The target was a TerB family tellurite resistance protein from Bacteroidota.

Target sequence: MKTRKFNKVIAGYHILMIISNSDGEFSPEEGLMMVDYLSESFPFNVNLDNELEELSKLPRDEYYNHFVKAMGDFYEDSTEKERIDFLNKAVKMVIADKKITVEENQFLNELFNGWDIEHLEG

Starting minibinder sequence: STPPERVRRIERLIARVNELIAEIAAALGSASKEALRAGIKEAQKVLRKLHFLAVEAEADGDISKAEGDRLKRIVKDRRRQIKELKRRVQ

Predicted starting complex, target first:
């Protein structure tokens, strides 16, 4: 069965939600927060309500592969500037919340490594 | 693409990244930094394609979980090698 191809807005939502919920709890409140983050970067008219439901059904042991899938889809639909801007937001999101967890750091490092980004400038 | 085609593409990407890494390593003492950096960027590009294709292929059922896990270990190892080469060129 072939997996659904994400555009950069959907892919970004899945990326941020997994980072934000690396402890395994997806909440509607965090979903709305991710919509707000994405709206700062991208104008969109895509309905994201179904994406929260899909993520809520995702087994914990599939998070990494799903994360990498979303990274790939985002990469294919974005420019380098958009990826750097997104990564800046992801880092700020994690820092603003509290101490960075081991899991959050691991997923953030995956973005740096998978997108070949060494340094943020913004 | 079809499952056999996707598997063959994965195999070609592995061979290509191995080739690029070997070529960069062999050229460290003789090629310009510009040429070495270009080679490193190409190796990174090939490795990124391999990584995303491997995860997609596993998710679609075109390769087994065990094969997917093996490919992810290869990606991690080759990424480490490319980072070391990049350090030596800088």
């Amino acid at each position: 069965m072939k997996t659904r191809k994400f555009n950069k807005v959907i892919a970004g939502y899945h990326i941020l939600m997994i980072i934000s919920n690396s402890d395994g709890e997806f909440s509607p409140e965090e979903g709305l927060m991710m919509v707000d983050y994405l709206s700062e970067s991208f104008p969109f008219n895509v309905n994201l309500d179904n994406e929260l439901e899909e993520l809520s059904k995702l087994p914990r042991d599939e998070y990494y592969n799903h994360f990498v899938k979303a990274m790939g889809d985002f990469y294919e639909d974005s420019t380098e500037k958009e990826r750097i801007d997104f990564l800046n937001k992801a880092v700020k999101m994690v820092i603003a919340d509290k101490k960075i967890t081991v899991e959050e750091n691991q997923f953030l490092n995956e973005l740096f490594n998978g997108w070949d980004i060494e340094h943020l400038e913004g | 693409s079809t499952p056999p085609e996707r598997v063959r593409r994965i195999e070609r990407l592995i061979a290509r990244v191995n080739e690029l890494i070997a070529e960069i390593a062999a050229a460290l003492g003789s090629a310009s930094k510009e040429a070495l950096r270009a080679g490193i960027k190409e190796a990174q590009k090939v490795l990124r394609k391999l990584h995303f294709l491997a995860v997609e292929a596993e998710a679609d059922g075109d390769i087994s979980k065990a094969e997917g896990d093996r490919l992810k270990r290869i990606v991690k190892d080759r990424r480490r090698q490319i980072k070391e080469l990049k350090r030596r060129v800088q």

Every structure and outcome here reflects a computed picture of the interface, and none was measured at the bench.

The first candidate carried R48→L in the binder's second helix, and the modelled interface deteriorated sharply. The arginine had rested against target Y75, hydrogen-bonded to it, and formed a salt bridge with target D116. Leucine can supply neither polar interaction, which may be why this binder could not be placed reliably.

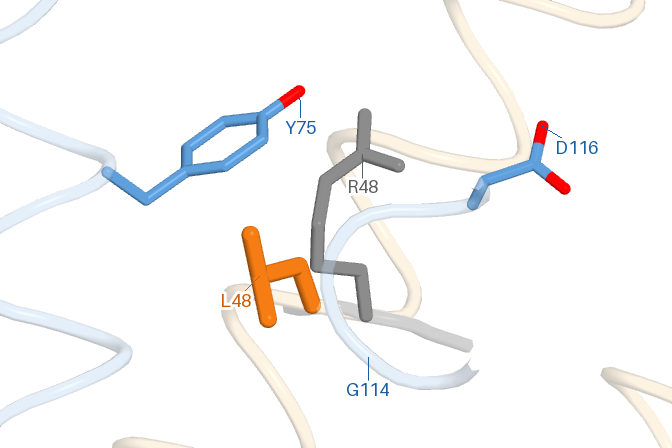
R48→L beside target Y75, G114 and D116, with the old side chain gray, the new one orange and target residues blue. Throughout, dashed lines are the polar contacts of just the one model drawn; the discussion ignores those that don't recur across predictions.

With H51→Y, on the same helix, the modelled interface again deteriorated badly. The histidine had touched target V68 and hydrogen-bonded to target Y64. Perhaps tyrosine's larger ring did not fit, but the predicted placement was too uncertain to tell.

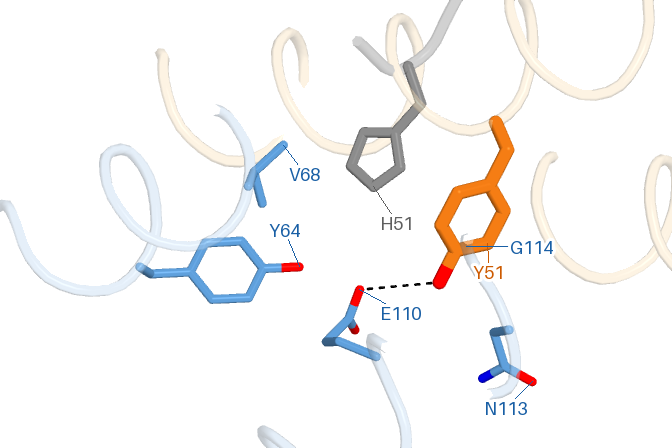
H51→Y among target Y64, V68 and E110.

Swapping R79→L in the third helix brought a large deterioration. The arginine had lain against target N113, and the leucine variant found no dependable position. A purely hydrophobic side chain may be a poor match for that polar patch.

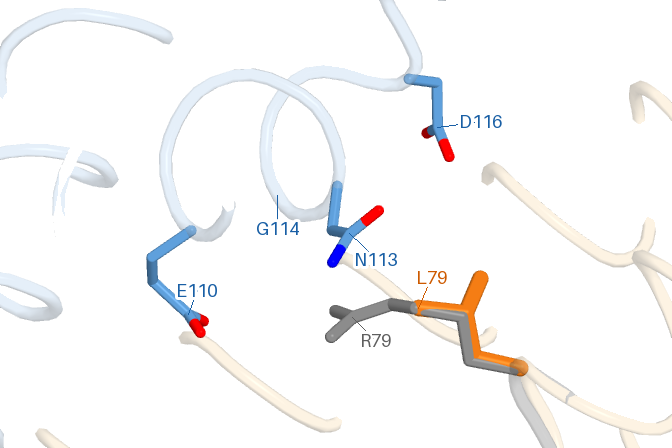
R79→L, overlaid on the incumbent's pose, near target E110 and N113.

Next came E56→Y/K83→T, and the modelled interface deteriorated steeply. Binder E56 had made a salt bridge with target K5, while binder K83, on the third helix, had hydrogen-bonded to target N113. Both charges were now gone, and without a trustworthy complex neither swap could be singled out.

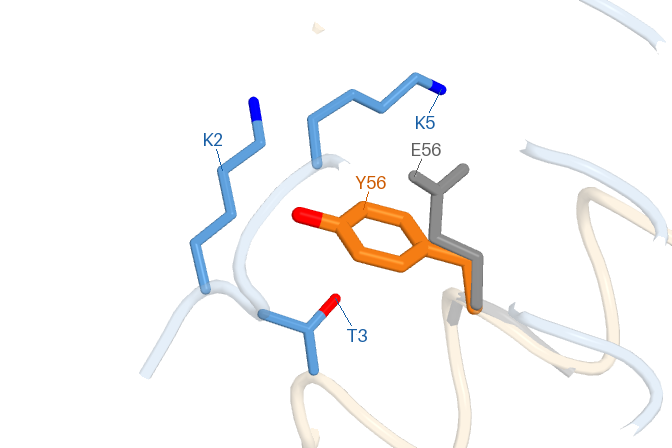
E56→Y, overlaid on the incumbent's pose, near target K2, T3 and K5.

R48→V/V55→L also caused a severe deterioration. Besides removing the arginine, it enlarged binder V55, which had nestled against target N65, V68 and K69 from the second helix. No clear docking emerged, so leucine's own effect remained unknown.

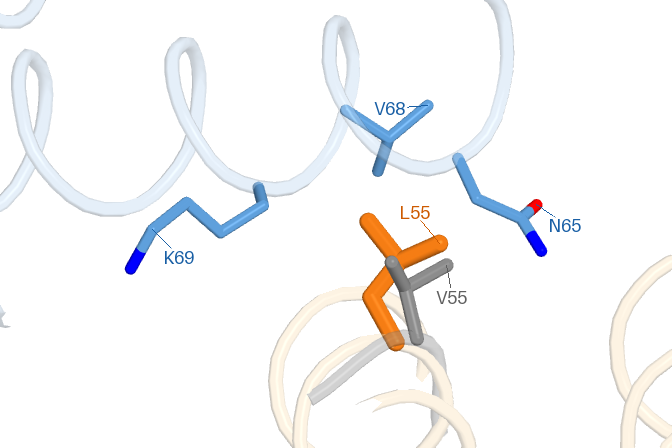
V55→L, superimposed on the incumbent's pose, beside target N65, V68 and K69.

Under the single swap V55→F, the modelled interface deteriorated greatly. Valine's contacts gave way to an uncertain placement. Since both residues are hydrophobic, the likelier problem was size or shape: a spot that suited valine may have had no room for a ring.

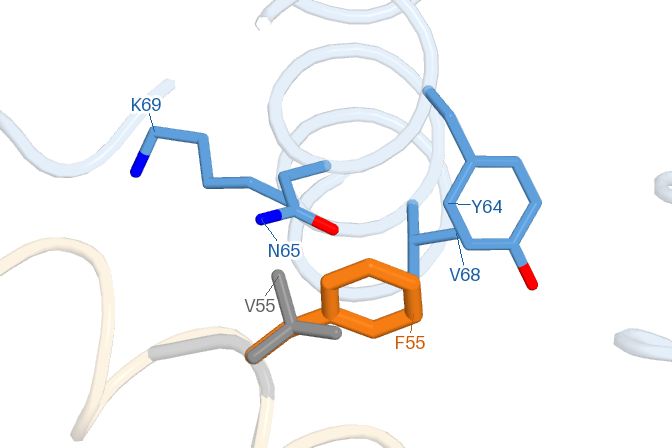
V55→F, overlaid on the incumbent's pose, with target Y64, N65, V68 and K69.

The candidate R48→Y/A59→L showed a large deterioration. Tyrosine could not reproduce arginine's charge pairing with target D116, while binder A59, further along the second helix, had only grazed target M1 and T3. The prediction was too unsettled to show what either replacement did.

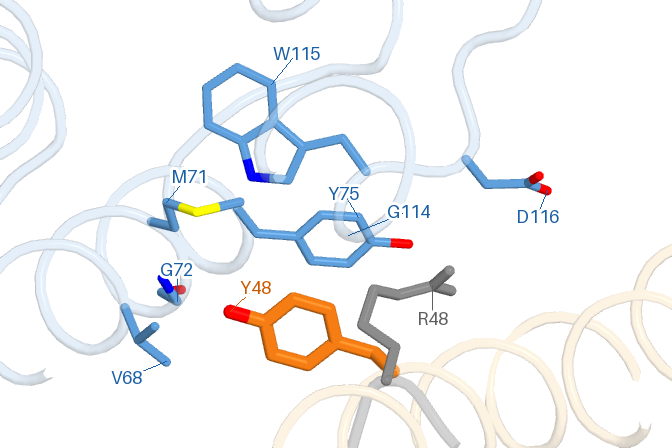
R48→Y with target residues including Y75, W115 and D116.

With R48→D/R79→N, the modelled interface deteriorated heavily, and no convincing arrangement appeared. Aspartate would put a negative charge near target D116, and asparagine would shorten the reach toward target N113. Either could have contributed.

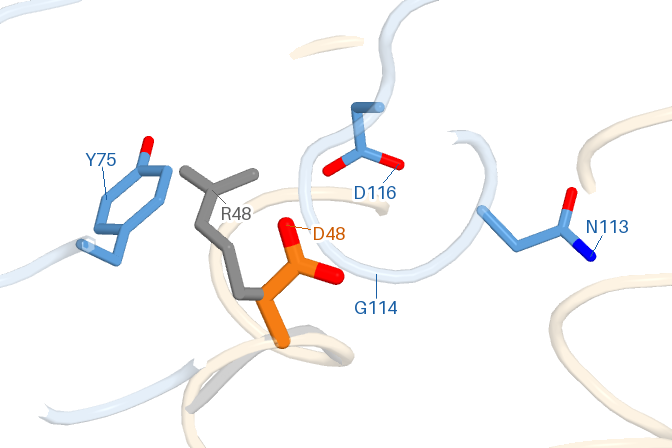
R48→D, superimposed on the incumbent's pose, near target Y75 and D116.

V55→Q/E58→L produced another steep deterioration. It made a compact hydrophobic contact longer and polar, and removed the second-helix glutamate that had hydrogen-bonded to target N65. The binder's position became doubtful, and the two effects could not be separated.

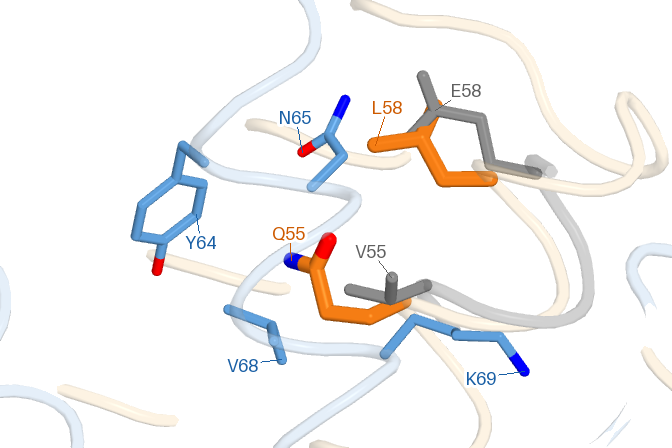
V55→Q/E58→L facing target Y64, N65, V68 and K69.

After F52→W, in the second helix, the modelled interface was essentially unchanged. Phenylalanine had covered target V68, M71, G72 and Y75, whereas tryptophan leaned on just G72 and Y75. Another aromatic ring thus seemed tolerable but offered no advantage, and the starting design remained the incumbent.

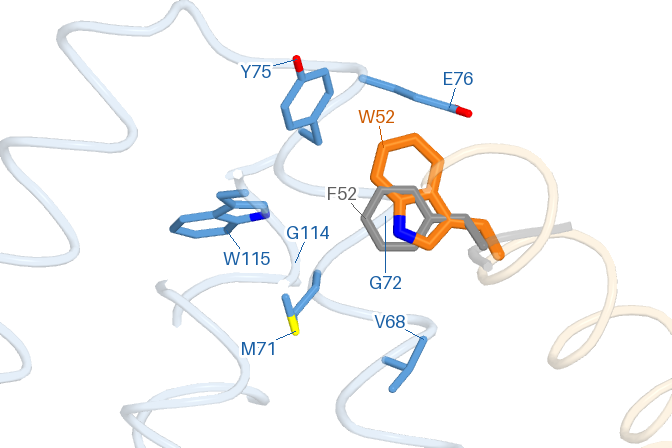
F52→W beside target V68, M71, G72 and Y75.

Then came R6→I/K76→M, and the modelled interface improved greatly. Binder position 6, in the first helix, had no consistent contact with the target before or after. At position 76, in the third, lysine had also lacked one, and methionine merely brushed target Y64 and E110. Such light contacts did not explain so large a gain, and neither swap was tested alone. Both were carried forward in the new incumbent.

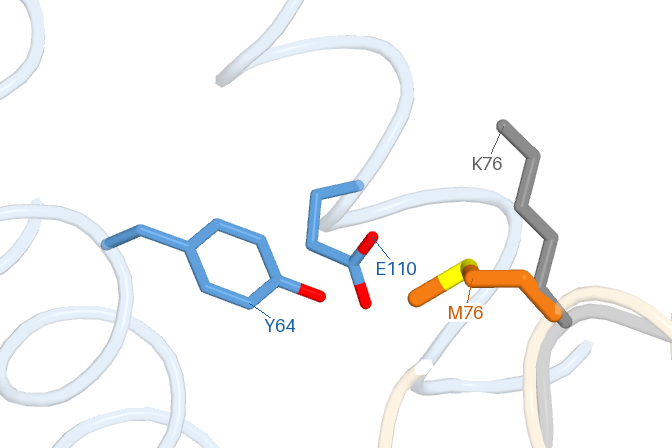
K76→M near target Y64 and E110.

On that background, H51→L/A59→M improved the modelled interface. Leucine kept the contact with target V68 but gave up the hydrogen bond to Y64. Methionine reached well beyond the old alanine, settling against target T3, N65, H66 and K69. Elsewhere, binder R48 picked up target G114, while binder V55 lost target K69 and binder K83 lost its hydrogen bond to target N113. Filling space with a long, flexible side chain plausibly helped, but the credit belonged to the pair, and this candidate became the incumbent.

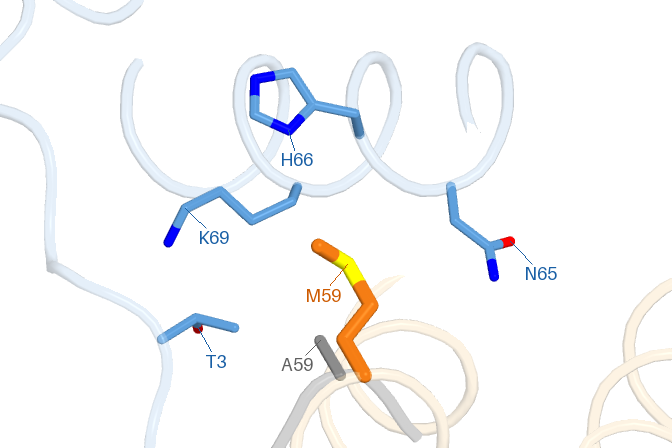
A59→M among target T3, N65, H66 and K69.

With V55→G/K86→N, the modelled interface deteriorated sharply. Valine had pressed against target N65 and V68, but glycine scarcely reached V68. On the third helix, asparagine replaced lysine's salt bridge to target E118 with a hydrogen bond. Binder K83 regained target N113, but binder R48 lost target G114 and binder F52 lost target V68. Glycine may have left a gap and loosened the helix, though the missing charge could also have mattered.

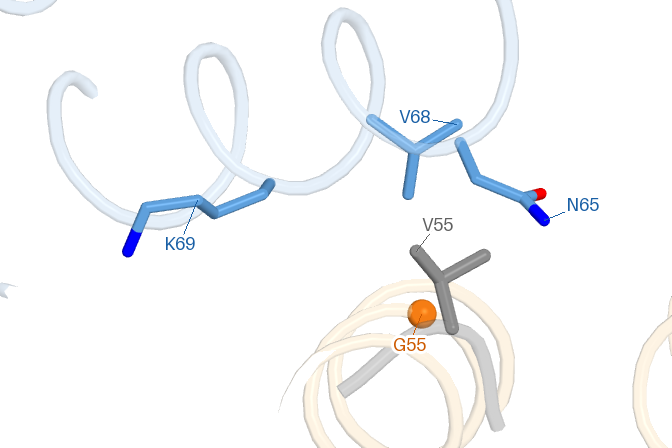
V55→G opposite target N65, V68 and K69.

A large deterioration followed K45→S/E58→P, both in the second helix. Position 45 only skimmed target D116 with either residue, whereas proline abolished the hydrogen bond to target N65. Binder V55 recovered target K69, but binder K72 slipped off target Y64, and binder E56 came near the like-charged target D73. Proline, which disrupts helices, was the likelier cause, although it was not isolated.

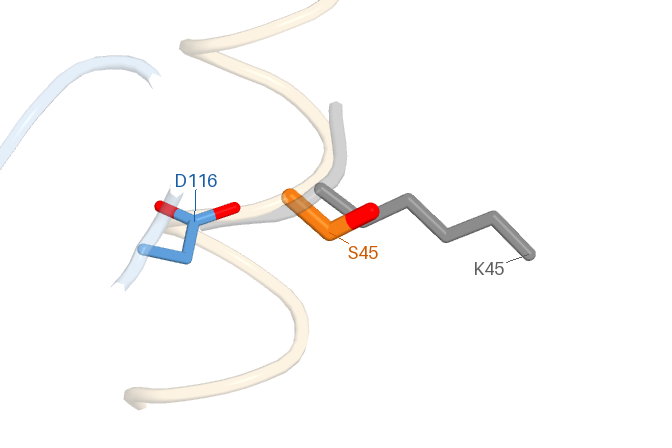
K45→S beside target D116.

When R48→V was tried alone on the incumbent, the modelled interface deteriorated severely. Valine still touched target G114, but the interactions with target Y75 and D116 disappeared, and binder F52 lost Y75 too. A new salt bridge from binder K41 to target D116 did not compensate. As with the earlier swaps here, arginine's combination of length, charge and hydrogen bonding appeared hard to replace.

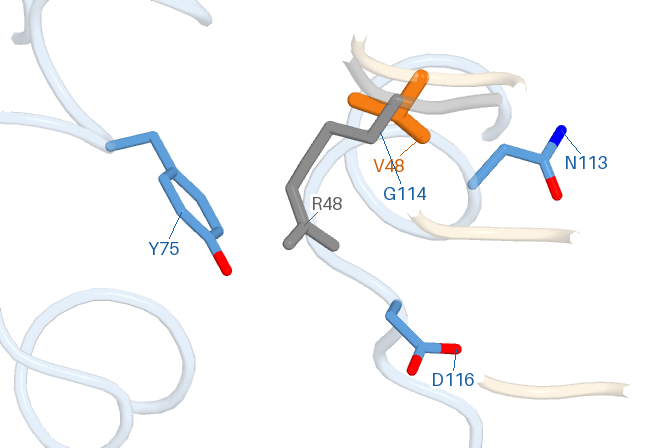
R48→V with target Y75, N113, G114 and D116.

With L51→N, the modelled interface improved. Leucine had sat against target V68, while asparagine made only glancing contact with target V68 and E110. Binder K83 recovered its hydrogen bond to target N113, and binder R48 let go of target G114. A small polar residue may have let its neighbours settle better, though its own contacts did not account for the gain. The swap was kept.

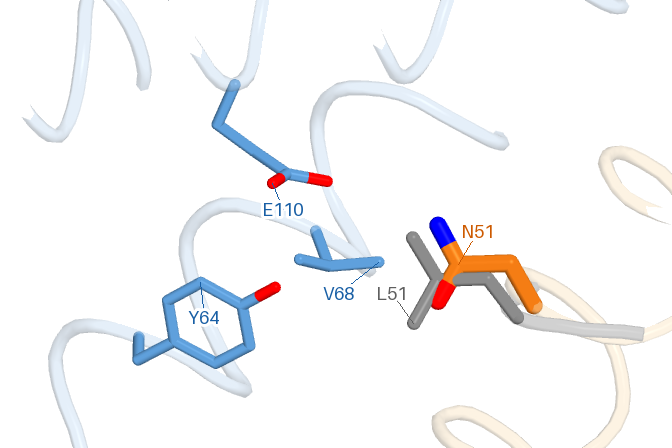
L51→N near target Y64, V68 and E110.

That candidate was the best overall. It differed from the start by R6→I/H51→N/A59→M/K76→M, and its modelled interface was both greatly improved and confidently predicted.

Final sequence: STPPEIVRRIERLIARVNELIAEIAAALGSASKEALRAGIKEAQKVLRKLNFLAVEAEMDGDISKAEGDRLKRIVMDRRRQIKELKRRVQ

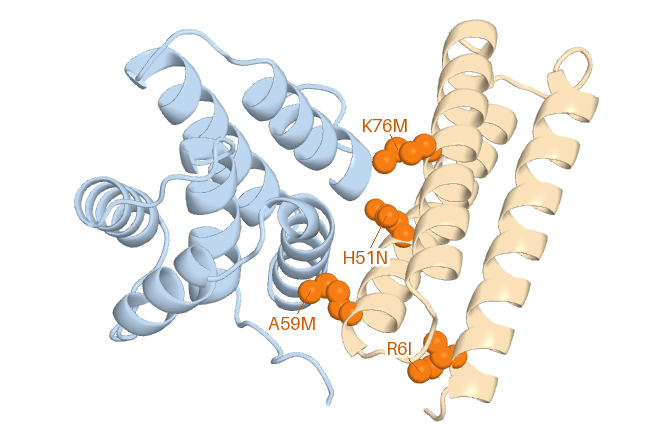
The whole final complex, with the target pale blue, the binder pale orange and side chains that differ from the start as orange spheres.

So what did this target want from a binder? Along the binder's second helix, the predictions favored arginine at 48 to engage target Y75 and D116, an aromatic ring at 52 over target G72 and Y75, and a compact valine at 55 against target N65, V68 and K69. The best design also kept glutamate at 58 to hydrogen-bond with target N65, and had a small, polar asparagine at 51. Its methionines at 59 and 76 lay against the target around H66 and Y64 respectively, though each had arrived with another swap.

Polar contacts surrounded that centre. Binder D60 and D62 formed salt bridges with target K2, and binder Q44 rested on target D116. From the third helix, K72 met target Y64 and N65, R79 met target E110 and N113, K83 hydrogen-bonded to target N113, and K86 paired with target E118.

The predictions argued most directly against replacing binder R48, putting a bulky ring at 51 or 55, or placing leucine at 79. On the less certain evidence of paired swaps, they also favored keeping glycine and proline out of the second helix's contact face and leaving the surrounding charged side chains in place.